Nanobody design against uroporphyrin-III C-methyltransferase

The starting design is a nanobody that sits on a mostly helical face of uroporphyrin-III C-methyltransferase and reaches across to a neighbouring loop and strand. All structures and outcomes here are computed, not measured: a change in binding means a change in how a structure prediction rates the interface.

Target sequence: MTVRCVKVHDLLHGDAGAGGASVLVDRLWPRGVKKEDLPHDEWLKDVAPSPELRTWFDHDAEKFGEFAKRYRQELDEGNDDVEKLERLAENGDVTLLYAAKDREINHAVVLADWLEKK

Starting nanobody: EVQLVESGGGLVQPGGSLRLSCAASGFTFENYFMSWVRQAPGKGLEWIGRIDLDGSAKYNPSLESLVTISRDNSKNTLYLQMNSLRAEDTATYYCARGFIQFGVKLSKGGGSVWGQGTTVTVSS

Computed backbone of the complex, before any changes:
């Protein structure tokens, strides 16, 4: 299986394409994007970091190490959305769609790495 | 200023080994995935692997028996150990900051930070 991270903005502007099952992994719908305009197979909002973790992190690059540790703990605890995402990844390729501005420091790259290490 | 500087390239005989280094500065190295990519003359970019913040690595399946990626966060340095080198391993080797994925199109632009590369030539 191959797990890819694709920024929503890049997908909508034709700068990137989605392969396999496309899954939006943000808790909130991307700002300024109509639902009809974002091609996706699933929206699994409970795979995203908890609201408390996201607020604490606030996209602060200096917190990313601790953020990654805590987010992995949330993923290890699991939930229905995490289980569904794991099944999708076991059965084929998955594209994780995310809205975060920073392509290097975000939850999608931690989630992708976590999936690939299962 | 964010910088990545590769070193350790050079001429090596077939069957030999080489360790490349990538010195990082201008950012908090320990908070980033780091990656290695290479480009043989006249060829496209080829993903070698990446390393997590905790030092665990993921490799291109075709290369994983030949390479080992490691990092020393106390020295802000990324390493690539290469063994049993052959002529086909002749390439420019780049380190890059961030999460790079096997099977995804690679580009040395697009907002990611890449080093200048270090050239490895495998020849008798």
């Amino acid at each position: 299986m191959t797990v890819r991270c694709v920024k929503v903005h890049d997908l909508l502007h034709g700068d990137a394409g989605a392969g396999g099952a496309s899954v939006l992994v943000d808790r909130l719908w991307p700002r300024g994007v109509k639902k009809e305009d974002l091609p996706h197979d699933e929206w699994l909002k409970d795979v995203a970091p908890s609201p408390e973790l996201r607020t604490w992190f606030d996209h602060d690059a200096e917190k990313f190490g601790e953020f990654a540790k805590r987010y992995r703990q949330e993923l290890d605890e699991g939930n229905d959305d995490v289980e569904k995402l794991e099944r999708l990844a076991e059965n084929g390729d998955v594209t994780l769609l995310y809205a975060a501005k920073d392509r290097e420091i975000n939850h999608a790259v931690v989630l992708a790495d976590w999936l690939e290490k299962k | 200023e964010v910088q990545l500087v590769e070193s350790g390239g050079g001429l090596v005989q077939p069957g030999g080994s080489l360790r490349l280094s990538c010195a990082a500065s201008g950012f908090t190295f320990e908070n980033y995935f780091m990656s290695w990519v290479r480009q043989a003359p006249g060829k496209g970019l080829e993903w070698i692997g990446r390393i997590d913040l905790d030092g665990s690595a993921k490799y291109n399946p075709s290369l994983e028996s030949l390479v080992t990626i490691s990092r020393d966060n106390s020295k802000n340095t990324l390493y690539l150990q290469m063994n049993s080198l052959r002529a086909e391993d002749t390439a420019t080797y780049y380190c890059a900051r961030g999460f790079i994925q096997f099977g995804v199109k690679l580009s040395k632009g697009g907002g990611s930070v890449w080093g200048q590369g270090t050239t490895v030539t495998v020849s008798s």

Numbering is sequential along each chain, not an antibody scheme. In the nanobody's CDR1, Tyr32 rests on target Glu104 and Ile105, and Phe33 on target Val109 and Asp113. In CDR2, Arg50 forms salt bridges with target Asp113 and Glu116, Asp52 pairs with target Arg72 and Lys117, and Leu53 meets target Phe64. In CDR3, Arg97 pairs with target Glu104, Phe99 covers target Val109, Ala112 and Asp113, and Gln101 hydrogen-bonds to the backbone of target Cys5. Each mutant is made from the running best and compared with it.

1. Mutating aspartate 54 to glutamate in CDR2 greatly improves the modelled interface, and this mutant becomes the running best. Asp54 only grazes target Lys117, while the longer Glu54 brushes target Lys69 and Arg72. Elsewhere, binder Phe33 gains contact with target Phe64, and binder Ser56 and Lys58 gain hydrogen bonds to target Lys117 and Glu116, respectively. The benefit may come from an acid reaching toward basic residues and from better seating of the loop.

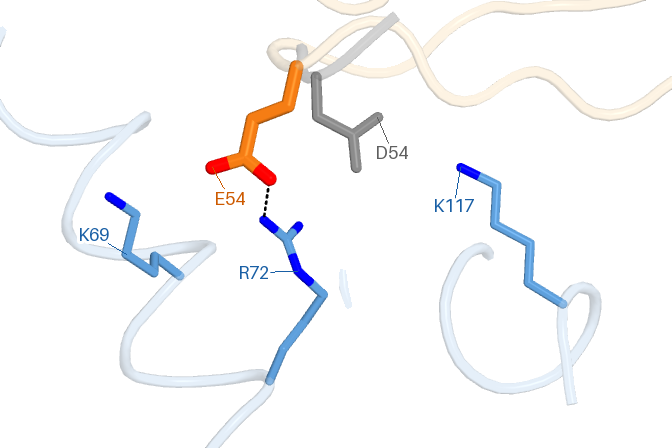
Aspartate 54 to glutamate, with the old side chain gray, the new one orange, and target Lys69, Arg72 and Lys117 blue. Dashes in these pictures mark polar contacts in a single prediction; the text counts only contacts that most of the models share.

2. Arginine 97 to tyrosine in CDR3 comes out far behind in the prediction. Arg97 forms a salt bridge with Glu104 in the target's loop, which a neutral ring cannot do. The mutant cannot be placed reliably on the target, so its contacts are unknown.

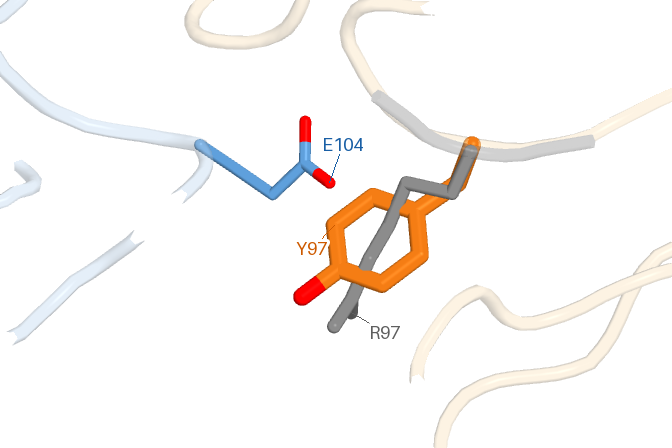
Arginine 97 to tyrosine, beside target Glu104.

3. Phenylalanine 99 to histidine in CDR3 is predicted to diminish binding sharply. Phe99 spans target Val109, Ala112 and Asp113, but His99 keeps only Val109, and binder Gln101 loses its hydrogen bond to the backbone of target Val3. A smaller, more polar ring probably covers this helical patch less well.

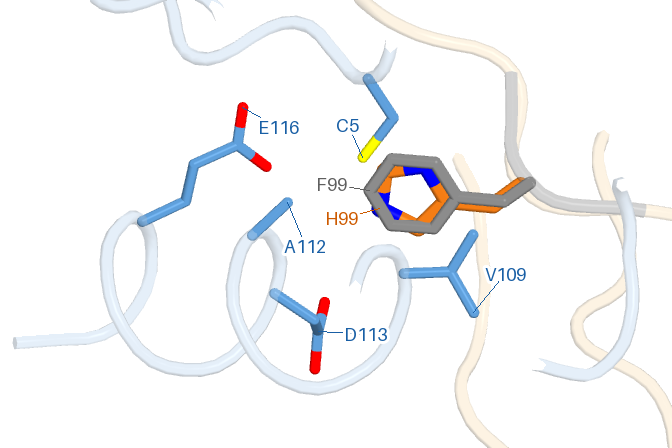
Phenylalanine 99 to histidine, with target Val109, Ala112 and Asp113.

4. With arginine 97 to asparagine, the modelled interface deteriorates badly. The short, neutral amide finds no lasting partner in place of the salt bridge to target Glu104. The backbone of binder Phe99 gains a hydrogen bond to that glutamate, but binder Tyr32 loses contact with it. The new bond apparently cannot replace the charge pair.

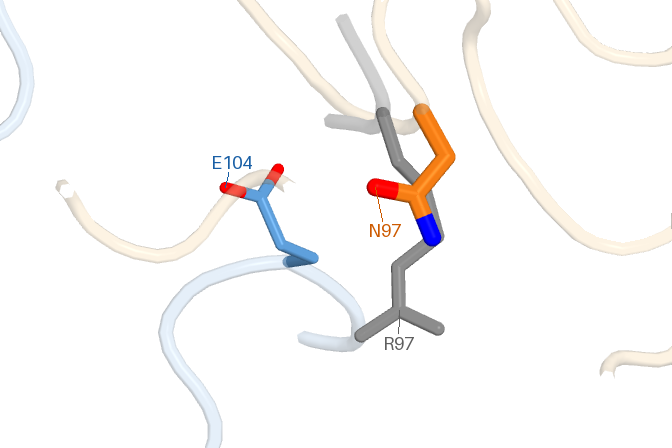
Arginine 97 to asparagine, beside target Glu104.

5. Arginine 50 to lysine in CDR2 comes out behind in the prediction. Lys50 keeps the salt bridge to target Glu116 but drops the one to Asp113. Binder Ser56 and Lys58 lose their hydrogen bonds to the target, although binder Asn31 gains one to the backbone of target Gly65. Charge alone seems insufficient: arginine's broad guanidinium group can span neighbouring acids more readily than lysine's amine.

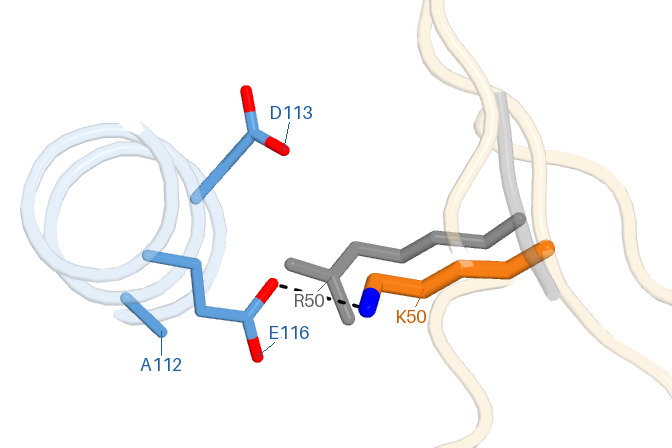
Arginine 50 to lysine, with target Ala112, Asp113 and Glu116.

6. Together, leucine 53 to tyrosine, phenylalanine 99 to valine and glutamine 101 to alanine are predicted to diminish binding greatly. The original residues engage target Phe64, the helix around Ala112 and the strand from Val3 to Cys5, respectively. No dependable arrangement emerges for the mutant, and the loss cannot be assigned to any single mutation.

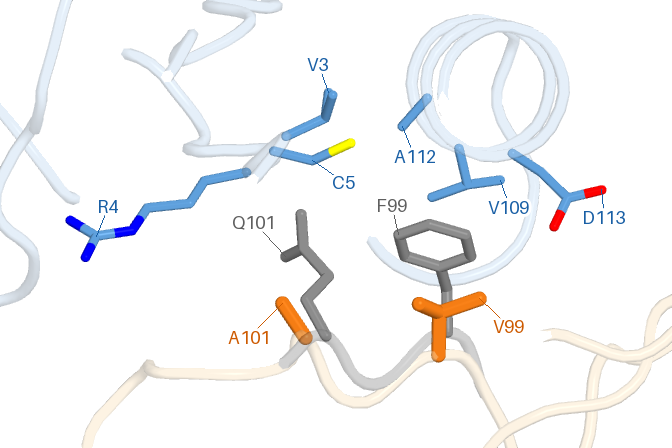
Phenylalanine 99 to valine and glutamine 101 to alanine, overlaid on the earlier design's pose, with target Val3, Arg4, Cys5, Val109, Ala112 and Asp113.

7. Phenylalanine 99 to tyrosine makes the modelled interface deteriorate. Tyr99 keeps the ring's contacts and adds a hydrogen bond to target Glu116, but binder Gln101 loses its bond to the backbone of target Val3. Accommodating the hydroxyl may shift CDR3 or carry a cost in shedding water, so an added hydrogen bond need not be a net gain.

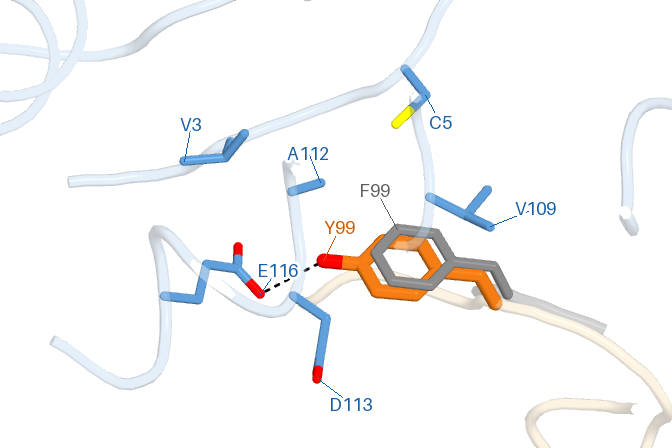
Phenylalanine 99 to tyrosine, with target Val3, Val109, Ala112, Asp113 and Glu116.

8. Lysine 58 to leucine in CDR2 is predicted to boost binding and joins Glu54 in the running best. Lys58 lies against target Glu116 and hydrogen-bonds to its backbone. Leu58 gives up that bond but rests on both Glu116 and Lys117 of the target. Leucine plausibly suits the carbon stems of these charged residues, and it removes a positive charge near the target's lysine.

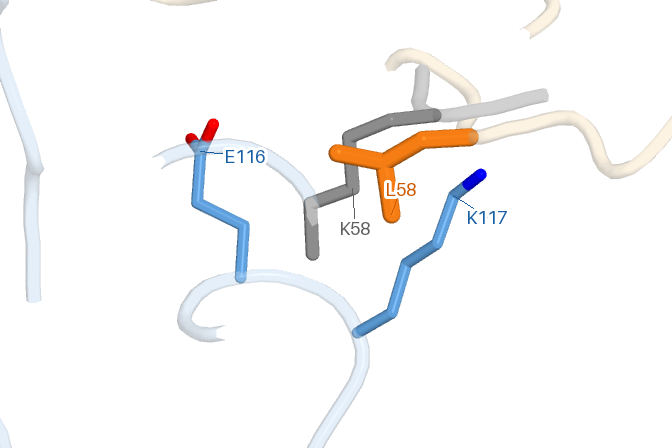
Lysine 58 to leucine, beside target Glu116 and Lys117.

9. A mutant combining threonine 28 to arginine, arginine 50 to lysine and phenylalanine 99 to tyrosine falls far behind in the prediction. In CDR1, Arg28 replaces a hydrogen bond to target Glu62 with a salt bridge. Lys50 again misses target Asp113, while Tyr99 hydrogen-bonds to that residue's backbone and to target Glu116. The latter two mutations are each unfavorable alone and probably contribute, leaving the effect of Arg28 unresolved.

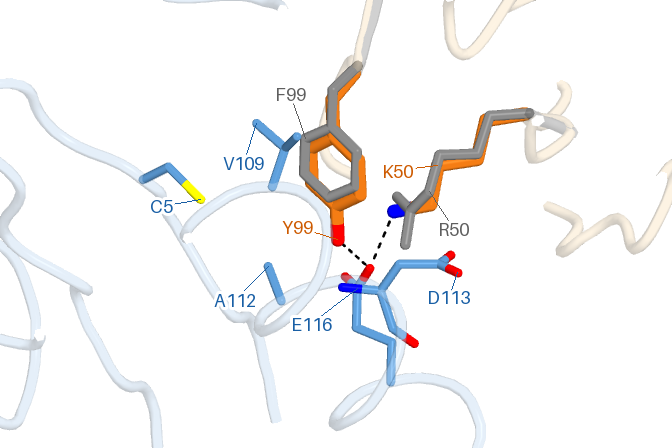
Phenylalanine 99 to tyrosine and arginine 50 to lysine, with target Val109, Ala112, Asp113 and Glu116.

10. With aspartate 52 to asparagine, leucine 53 to phenylalanine and glutamine 101 to glycine, the modelled interface deteriorates severely. Asn52 trades salt bridges with target Arg72 and Lys117 for a hydrogen bond to target Asp113. Phe53 reaches target Ala68 as well as Phe64, while Gly101 lets go of the target's strand. Binder Arg50 also loses its bridge to target Asp113, and binder Ser56 its bonds to target Lys117. The polar losses seem to outweigh the added packing.

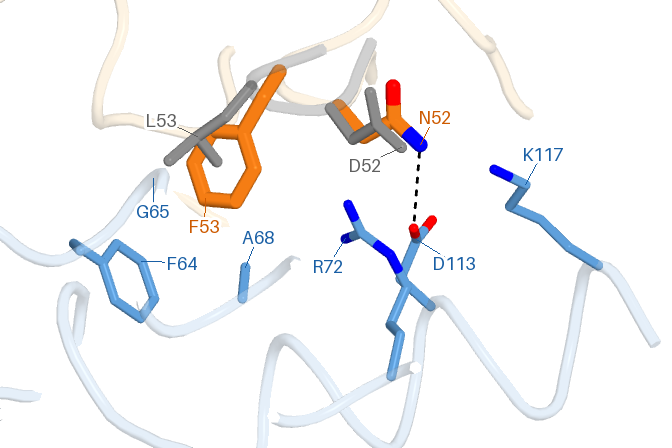
Aspartate 52 to asparagine and leucine 53 to phenylalanine, with target Phe64, Ala68, Arg72, Asp113 and Lys117.

11. Arginine 50 to histidine is predicted to diminish binding. A hydrogen bond to target Asp113 replaces the salt bridges to Asp113 and Glu116. Histidine is shorter and mostly neutral and, like lysine, appears unable to serve the whole acidic patch.

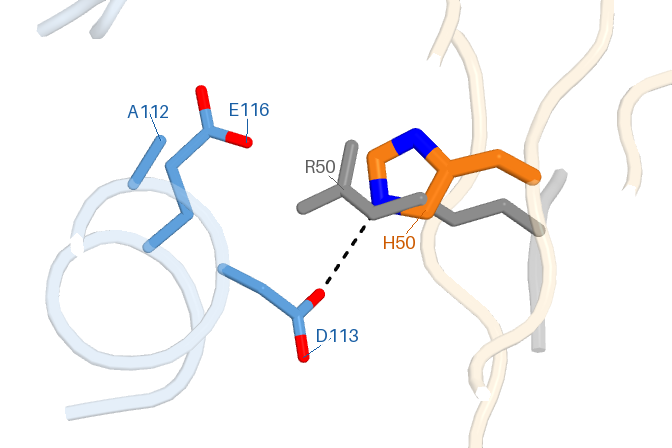
Arginine 50 to histidine, with target Ala112, Asp113 and Glu116.

12. Threonine 28 to lysine, asparagine 31 to tyrosine and phenylalanine 102 to glutamate together come out about level in the prediction and are not carried forward. Lys28 loses hold of target Glu62, while Tyr31 exchanges a hydrogen bond to the backbone of target Ala61 for packing against Ala61 and Glu62. Position 102 in CDR3 only skims target Thr2 either way. These positions may be tolerant, or gains and losses may cancel.

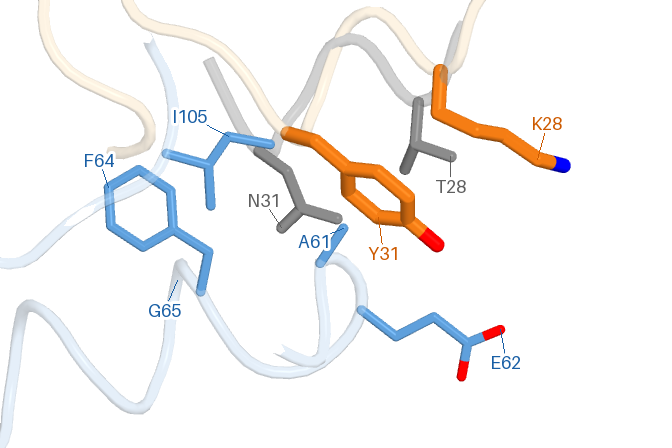
Asparagine 31 to tyrosine and threonine 28 to lysine, with target Ala61, Glu62, Phe64 and Gly65.

13. Arginine 97 to serine comes out behind in the prediction. Like Asn97, Ser97 has no persistent contact with the target, and the backbone of binder Phe99 picks up target Glu104 instead. The missing salt bridge is again the likely cause.

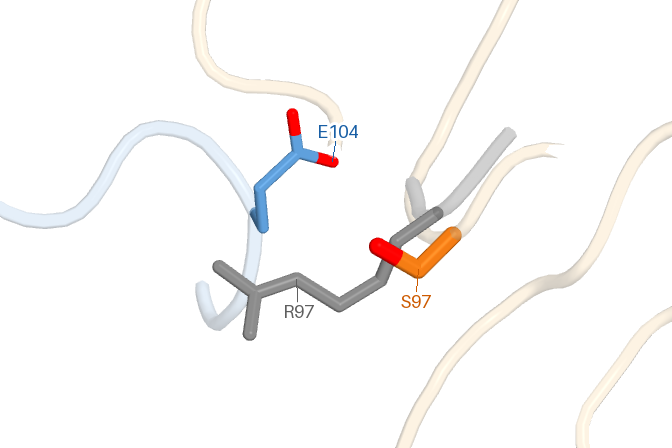
Arginine 97 to serine, beside target Glu104.

14. Combining alanine 57 to tyrosine, arginine 97 to leucine and phenylalanine 99 to valine is predicted to diminish binding steeply. Position 57 in CDR2 stays in only glancing contact with target Lys117. Leu97 scarcely reaches target Glu104, and Val99, despite a backbone hydrogen bond to that glutamate, covers only Val109 on the target's helix. Binder Thr28 also loses its bond to target Glu62. The result fits the earlier losses at 97 and 99, although no mutation is isolated here.

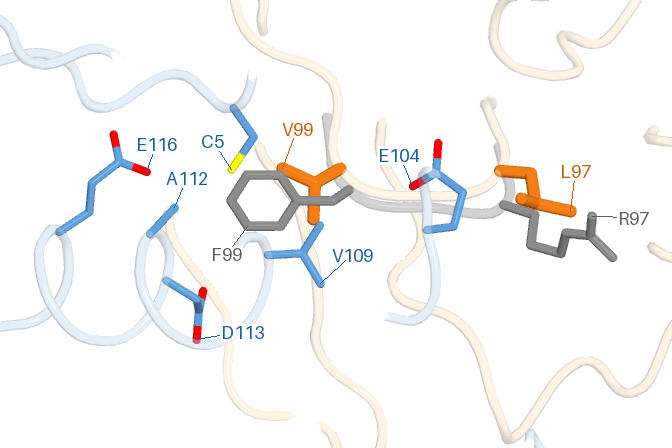
Phenylalanine 99 to valine and arginine 97 to leucine, with target Glu104, Val109, Ala112 and Asp113.

15. With glutamate 30 to serine, phenylalanine 33 to tyrosine and phenylalanine 102 to tyrosine, the modelled interface improves, and all three enter the running best. Position 30 in CDR1 still has no stable partner, Tyr33 keeps the contacts with target Phe64, Val109 and Asp113, and position 102 still just brushes target Thr2. Binder Asn31 gains a hydrogen bond to target Glu62. The contacts otherwise do little to explain the gain, and no single mutation can be credited.

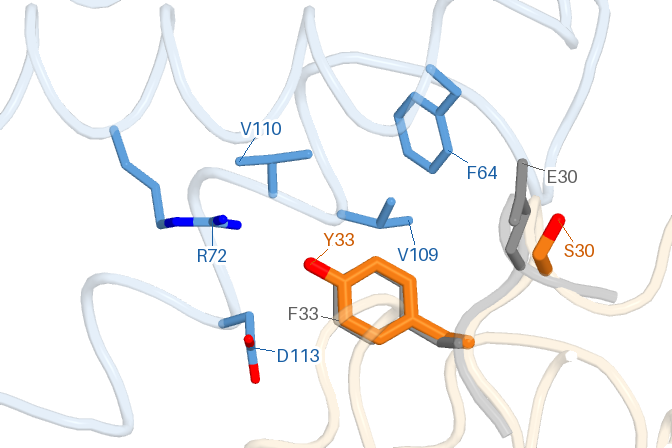
Phenylalanine 33 to tyrosine and glutamate 30 to serine, with target Phe64, Arg72, Val109, Val110 and Asp113.

16. Aspartate 52 to asparagine, on its own, lands far behind in the prediction. Asp52 sits close to the like-charged target Asp113, and Asn52 turns that encounter into a hydrogen bond. However, the salt bridge to target Lys117 disappears, as does the one from binder Arg50 to target Asp113. Binder Asn31 also loses its bond to target Glu62, and binder Glu54 its packing against target Lys69. The aspartate probably supports a network of alternating charges that is worth the local repulsion.

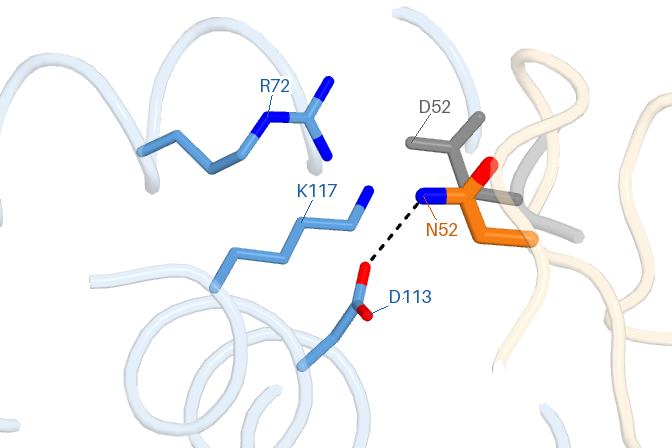
Aspartate 52 to asparagine, with target Arg72, Asp113 and Lys117.

The overall best is mutant 15, which differs from the start by Ser30, Tyr33, Glu54, Leu58 and Tyr102. It comes out far ahead of the starting design in the prediction, and its interface is modelled with confidence.

Final nanobody: EVQLVESGGGLVQPGGSLRLSCAASGFTFSNYYMSWVRQAPGKGLEWIGRIDLEGSALYNPSLESLVTISRDNSKNTLYLQMNSLRAEDTATYYCARGFIQYGVKLSKGGGSVWGQGTTVTVSS

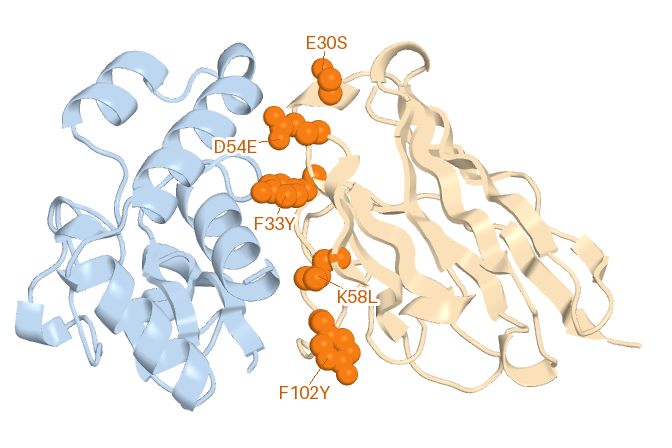
The whole final complex, with the target pale blue, the nanobody pale orange, and the side chains that differ from the start as orange spheres.

Against this target, the predictions favor a binder that matches the surface in both charge and reach. That means arginine at 50 for target Asp113 and Glu116, arginine at 97 for target Glu104, and aspartate at 52 for target Lys117. At 54 they prefer glutamate, which in the final model forms salt bridges with target Lys69 and Arg72.

Alongside these charges, the predictions favor phenylalanine at 99 over target Val109, Ala112 and Asp113, and leucine at 58 along target Glu116 and Lys117. The best design also retains aromatic rings at 32 and 33, leucine at 53 and glutamine at 101, though none is tested alone. The changes they disfavor are removing the charge at 52 or 97, replacing Arg50 even with lysine, and putting a polar ring at 99, even where such a swap offers a new hydrogen bond.